Sequence variants of a nanobody against a Barnesiella acyl carrier protein

The target was an acyl carrier protein from Barnesiella, a member of the family that holds growing acyl chains during fatty acid synthesis. The site was a mostly helical surface, with methionines and other hydrophobic residues lying beside a run of glutamates. The structures, and the effect of every mutation on binding, were predicted by computer rather than measured.

Target sequence: MEENRFVQLVAGMLYRTDRDSVTPETRYKGLKEWNFLFEVSLAMMLEEEYHVEVTPEDFSSTGTLDELFRRVCAPRLVNKD

Starting nanobody: DVQLVESGGGLVQPGGSLRLSCAASGFTSSLKIMGWFRQAPGKEREFIGAIIVRRGITYYAISERGRFTISRDNSKNTLYLQMNSLRPEDTAVYYCAAVDRYIGNPEIAELYAYWGQGTLVTVSS

In silico complex, binder last:
């Protein structure tokens, strides 16, 4: 549920990739849209949605959306019902 | 709705400097990215640069080699474009643009939702 929302938020940033093809297993740095600007924009979106700080190391340490979610967003949600 | 109004255009000599302003009004708290574009007569619209509103992080077109600087006044909802070392080739209508969502590539004009009417900059003796 929470991970599915995360995937949808990332998919909403896309303009060259079919949004329906994006899954937790998607290797996000392989997306056609991926570049420095996408990285910065993604970090800002996640910080606003999940109230976290996202760093370049978070991106260098993960490959899939699932990995990124678990590293950055999931710890923030531990106390949610 | 968001309204954008550019100002500060005019005639300037080669080598001169000019600062453009873009005043934003309306639902400005929703804005995520603002950018500057220009269009010279007979040419396609050209991306200059953008700013991510919340953190003030700026990005410039690769063709801009440090002559232009984008900044924003947090308290006034105003975007600036400082242009230095102006050349006749910089003559164009300059546009401010904004969008109320994060987008994957700020260089793509079609992704911006709000546009100003433009301000003319003429670089000539």
């Amino acid at each position: 549920m929470e991970e599915n929302r995360f995937v949808q938020l990332v998919a909403g940033m896309l303009y060259r990739t079919d949004r329906d093809s994006v899954t937790p297993e998607t290797r996000y740095k392989g997306l056609k849209e991926w570049n420095f600007l996408f990285e910065v924009s993604l970090a800002m979106m996640l910080e606003e949605e999940y109230h976290v700080e996202v760093t370049p190391e978070d991106f260098s340490s993960t490959g899939t959306l699932d990995e990124l979610f678990r590293r950055v967003c999931a710890p923030r949600l531990v106390n949610k019902d | 709705d968001v309204q954008l109004v550019e100002s500060g255009g005019g005639l300037v000599q080669p080598g001169g400097s000019l600062r453009l302003s873009c005043a934003a009004s309306g639902f400005t708290s929703s804005l995520k990215i603002m950018g500057w574009f220009r269009q010279a007569p007979g040419k396609e619209r050209e991306f200059i640069g953008a700013i991510i509103v919340r953190r003030g992080i700026t990005y410039y077109a690769i063709s801009e080699r440090g002559r232009f600087t984008i900044s924003r006044d947090n308290s006034k909802n105003t975007l600036y474009l400082q242009m230095n070392s102006l050349r006749p080739e910089d003559t164009a209508v300059y546009y401010c643009a904004a969008v109320d969502r994060y987008i994957g590539n700020p260089e793509i004009a079609e992704l911006y939702a709000y546009w100003g009417q433009g301000t003319l900059v003429t670089v000539s003796s």

Numbering is sequential along each chain and follows no antibody scheme. At the start, the nanobody's CDR2 faced target L37, V40, M44, E47 and E48, while CDR3 reached from that same helix across to target M13 and Y15. Each design was made from, and compared with, the best one so far, called the template.

The first design carried P106L in CDR3, where the proline had rested against target L37. This was predicted to be strongly advantageous, and it became the template. The leucine packed on target M44, and nearby contacts rearranged: binder K32 moved its salt bridge from target E48 to E49, and binder R55 traded its salt bridge with target E47 for a hydrogen bond to that residue's backbone. Leucine probably reached a hydrophobic surface that the compact proline ring could not.

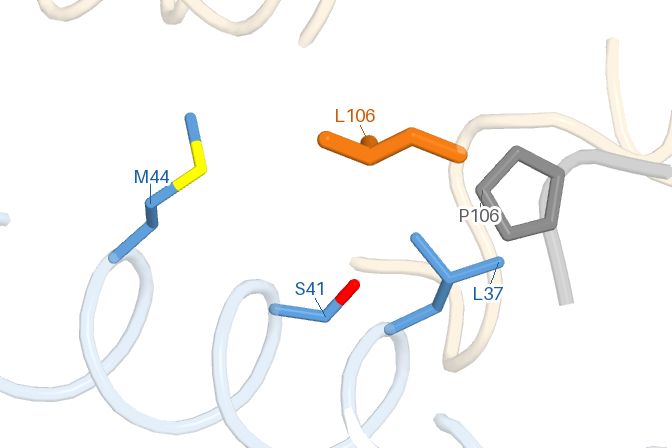
P106L beside target L37, S41 and M44, with the old side chain in gray, the new one in orange and target residues in blue. Only one of the repeated predictions is pictured each time, with dashes for its possible hydrogen bonds; the text counts only contacts that most of the models share.

Next came R54K with Y102R. Binder R54 had formed a salt bridge with target E48 and a hydrogen bond to its backbone, while binder Y102 lay against target M13, M45, E48 and E49, hydrogen bonding to E49. The pair was predicted to be severely damaging. The lysine kept only packing on E48. The new arginine made salt bridges with E48 and E49 but left M13, and binder I103 lost its backbone hydrogen bond to target S41. Charge pairing may have been a poor substitute for an aromatic ring among methionines, though either mutation could have contributed.

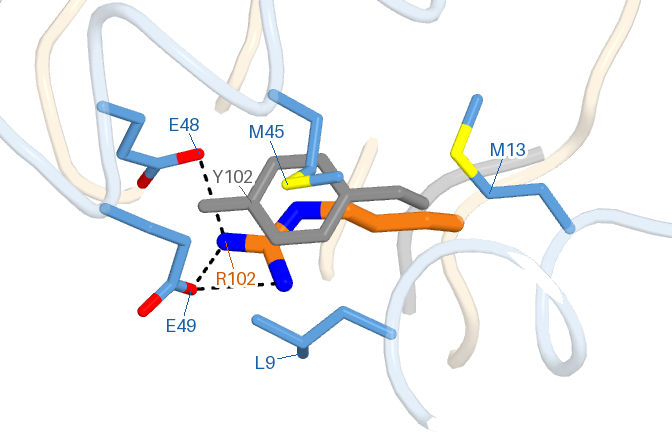
Y102R with target L9, M13, M45, E48 and E49.

Another design combined R54M, I103L and L111H. In the template, these positions had engaged target E48, S41 and Y15, respectively. The combination came out as damaging in the prediction. The new leucine kept the backbone bond to S41 and the histidine still lay on Y15, but methionine could only pack against E48. Losing the arginine's polar contacts was the most visible change, although it was not tested alone.

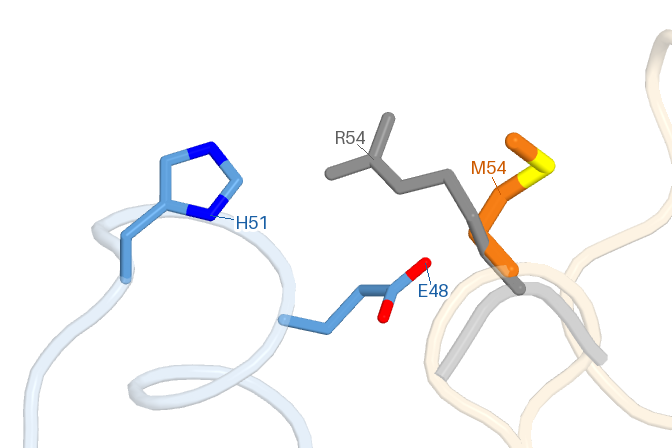
R54M near target E48 and H51.

I103V shortened a CDR3 residue that bonded to target S41 through its backbone. It was predicted to be damaging. The hydrogen bond survived, so the contacts did not explain the preference for isoleucine.

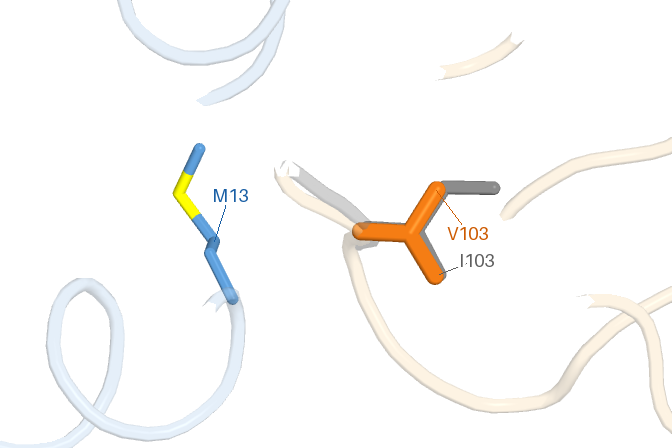
I103V next to target M13.

L106A trimmed the leucine that sat on target M44, and the predicted effect was damaging. The nanobody shifted, the alanine touched target L37, and binder K32 returned to target E48, much as in the starting design. Together with the proline result, this suggested that position 106 needed enough reach to meet M44.

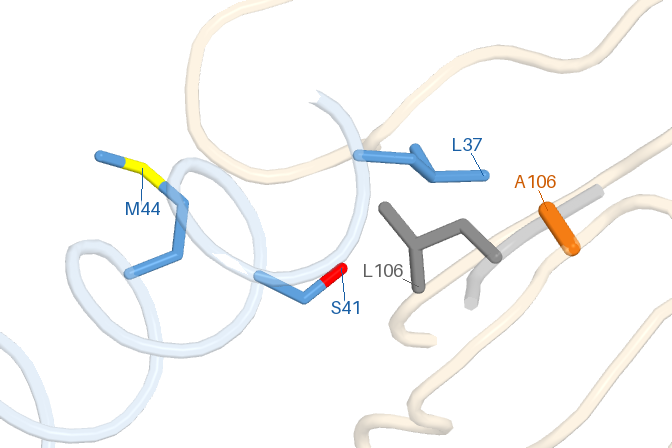
L106A with target L37, S41 and M44.

R55S and G104N were then made together. Binder R55 had packed on target E48 and H51, with hydrogen bonds to H51 and the E47 backbone, and binder G104 had bonded backbone to backbone with target M13. The change was predicted to be highly damaging. The nanobody could not be placed reliably on the target, which left no new contacts to interpret and no way to divide the blame.

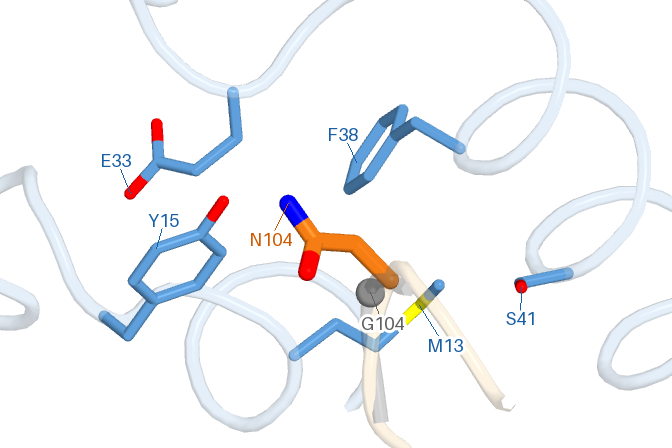
G104N with target M13, Y15, E33, F38 and S41.

Y59M replaced a CDR2 tyrosine that lay over target L37 and V40. The prediction rated it damaging. Methionine only grazed L37, and binder L106 lost its contact with target M44. The broad, rigid ring probably covered this hydrophobic patch better than a flexible chain did.

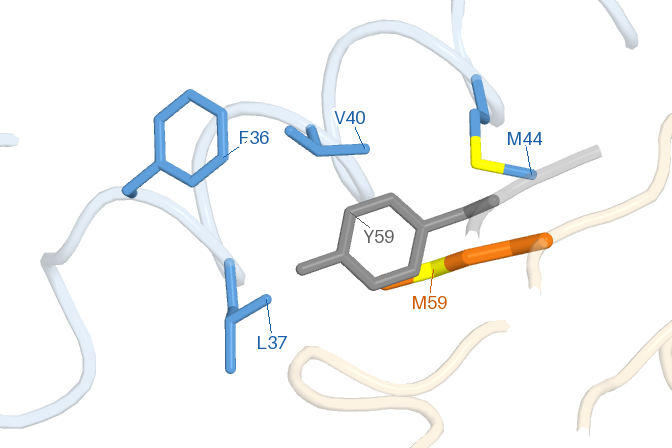
Y59M beside target F36, L37, V40 and M44.

The following design paired I52V with I57S in CDR2. Both isoleucines had touched target M44, and I52 also met target E48. This was predicted to be advantageous, and both mutations entered the template. Valine kept the contacts at 52, serine made little contact with M44, and binder R55 gained packing on target E47. Less bulk may have let the loop settle more comfortably on the helix, but neither mutation could be credited separately.

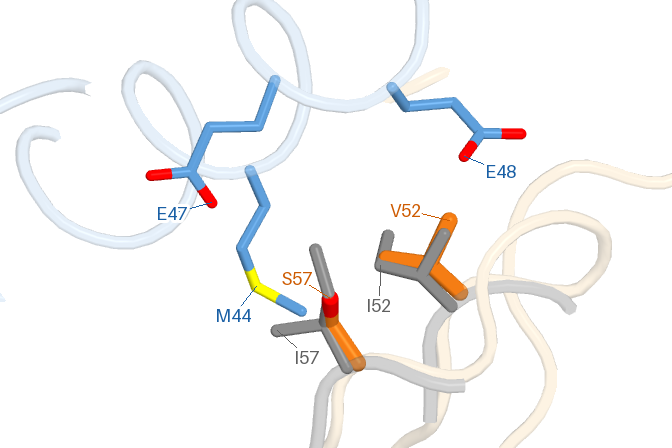
I52V and I57S with target M44, E47 and E48.

V52K put a lysine where valine had packed on target M44 and E48. It was predicted to be damaging. The lysine touched the same residues without forming a salt bridge, while binder R55 lost a backbone hydrogen bond to E48 and binder Y59 came off target V40. A long side chain here probably disturbed its neighbours, despite having a charge suited to the nearby glutamates.

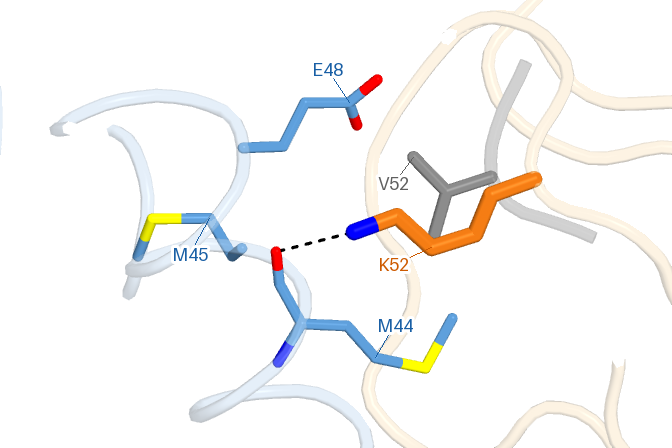
V52K near target M44, M45 and E48.

V52T, S57V and A113D came as a set. The valine had lain against target M44 and E48, the serine had only brushed M44, and the alanine in CDR3 had no consistent target contact. The set was advantageous in the prediction and became the template. Threonine kept the packing and added a hydrogen bond to E48, plausibly because it offers a hydroxyl on a valine-like shape. Binder V57 packed on target M44 and E47, and binder Y59 now reached M44 too. D113 still had no steady partner, and the share of each mutation remained unknown.

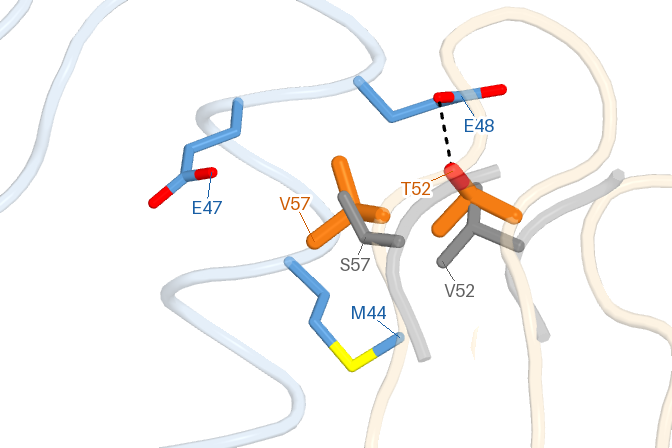
V52T and S57V with target M44, E47 and E48.

T52R was then combined with Y102N. The threonine had contacted target M44 and E48, and the tyrosine by now lay among target L9, M13, M45, E48 and E49. A severely damaging effect was predicted. Arginine gained a salt bridge to E48, but asparagine touched only M45, and the backbone hydrogen bonds from binder R54 to E48 and binder I103 to target S41 disappeared. The added charge pair apparently could not make up for the lost packing and backbone bonds.

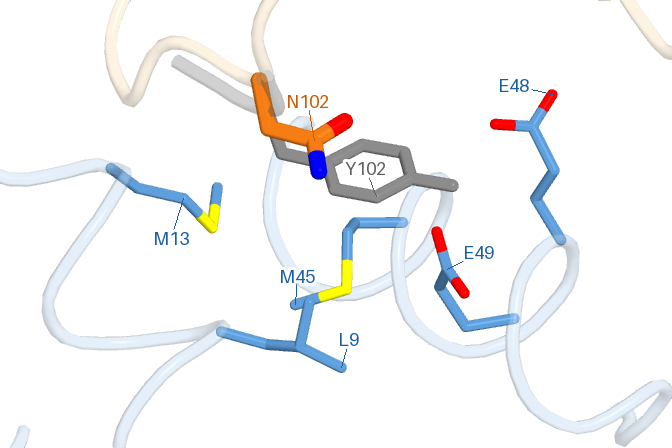
Y102N among target L9, M13, M45, E48 and E49.

The next design carried V57G, G104F and N105D. The valine had packed on target M44 and E47, the glycine had bonded to the backbones of target M13 and F38, and the asparagine had touched target Y15 and L37. Together they were predicted to be damaging. Phenylalanine kept the backbone bonds and reached target Y15, E33 and F38, but binder D105 and I108 made no contact with Y15, and G57 scarcely met M44. The ring may have displaced its neighbours from Y15, with thinner packing at 57 another possible cost.

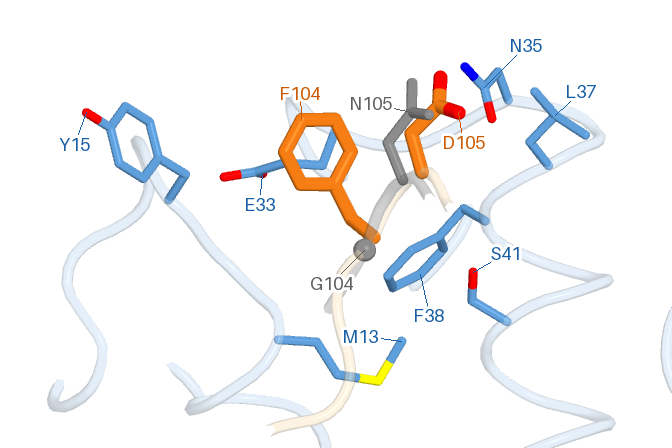
G104F and N105D with target M13, Y15, E33, L37 and F38.

Y102R appeared again, this time with N105V. The tyrosine had spanned target L9, M13, M45, E48 and E49, and the asparagine had rested on target Y15 and L37. This design was predicted to be very damaging, and no dependable binding arrangement emerged. All the designs that replaced Y102 fared very poorly, which pointed to the tyrosine, although each also carried another mutation.

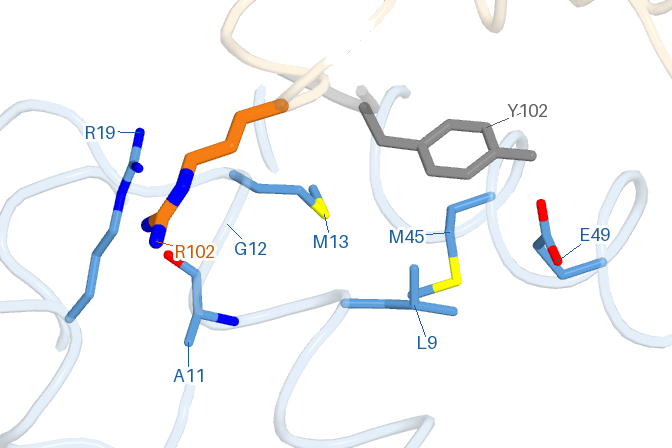
Y102R laid onto the template's pose, near target L9, M13, R19, M45 and E49.

G104Y changed only the glycine whose backbone paired with target M13 and F38. It was predicted to be damaging. Tyrosine packed on target Y15, E33 and F38 and gained a backbone hydrogen bond to target S41, but the bond to F38 was lost, and binder N105 and I108 both left Y15. As with phenylalanine, the ring seemed to make its contacts at the expense of the surrounding loop.

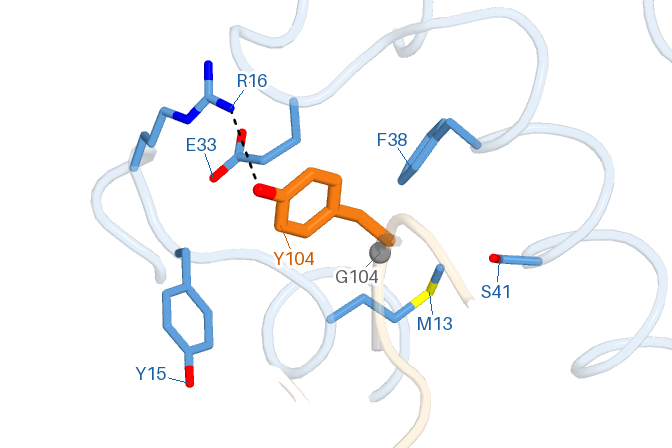
G104Y beside target M13, Y15, E33, F38 and S41.

T52S, N105G and L106A each reduced a side chain. The threonine had engaged target M44 and E48, the asparagine target Y15 and L37, and the leucine M44. The predicted result was heavily damaging. The nanobody moved, with serine barely reaching M44, glycine barely reaching Y15 and alanine finding no stable contact. Binder R54 and R55 also lost their backbone bonds to E48. L106A had been damaging alone, and the other truncations probably compounded it.

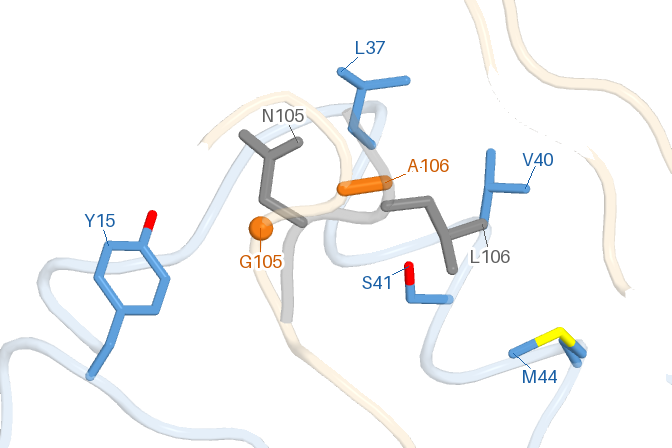
N105G and L106A with target Y15, L37, V40, S41 and M44.

G104I was paired with E107M. The glycine had bonded to the main chain of target M13 and F38, and the glutamate had leaned on target L37. The pair was predicted to be strongly damaging. Methionine kept the L37 contact. Isoleucine packed on target L14, Y15, E33 and F38 and bonded to target S41 through its backbone, but the glycine's bonds were gone, and binder N105 and I108 again lost Y15. A branched side chain probably fitted poorly where the backbones approached so closely.

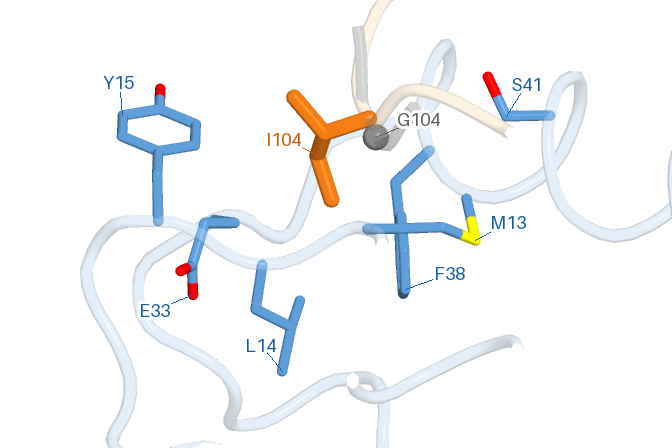
G104I with target M13, L14, Y15, E33, F38 and S41.

The best design overall was the template produced by V52T, S57V and A113D. It differed from the start by I52T, I57V, P106L and A113D, a combination predicted to be strongly advantageous, and its interface was modelled with confidence.

Final nanobody: DVQLVESGGGLVQPGGSLRLSCAASGFTSSLKIMGWFRQAPGKEREFIGAITVRRGVTYYAISERGRFTISRDNSKNTLYLQMNSLRPEDTAVYYCAAVDRYIGNLEIAELYDYWGQGTLVTVSS

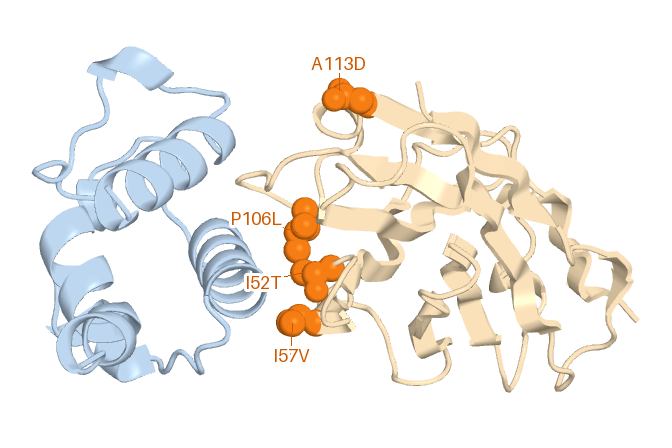
The final complex, with the target in pale blue, the nanobody in pale orange and side chains that differ from the start as orange spheres.

Against this target, the predictions favored a binder that surrounded target M44 with well-fitted side chains: leucine at 106, tyrosine at 59, and compact branched residues at 52 and 57. Target E48 was held by hydrogen bonds from binder T52 and the backbone of residues 53 to 55, while binder K32 paired with target E49. In CDR3, the favored design had tyrosine at 102 to cover target L9, M13 and M45 and hydrogen bond to E49, isoleucine at 103, and glycine at 104. That glycine paired with the target backbone and appeared to leave room for binder N105 and I108 to join L111 on target Y15.

The predictions disfavored bulk at binder position 104, long basic residues at 52, and proline or alanine at 106. Designs that replaced Y102, R54 or R55 also fell behind, though always with other mutations present. Even on this acidic helix, the designs that gained salt bridges while giving up packing and backbone hydrogen bonds were predicted to bind less well.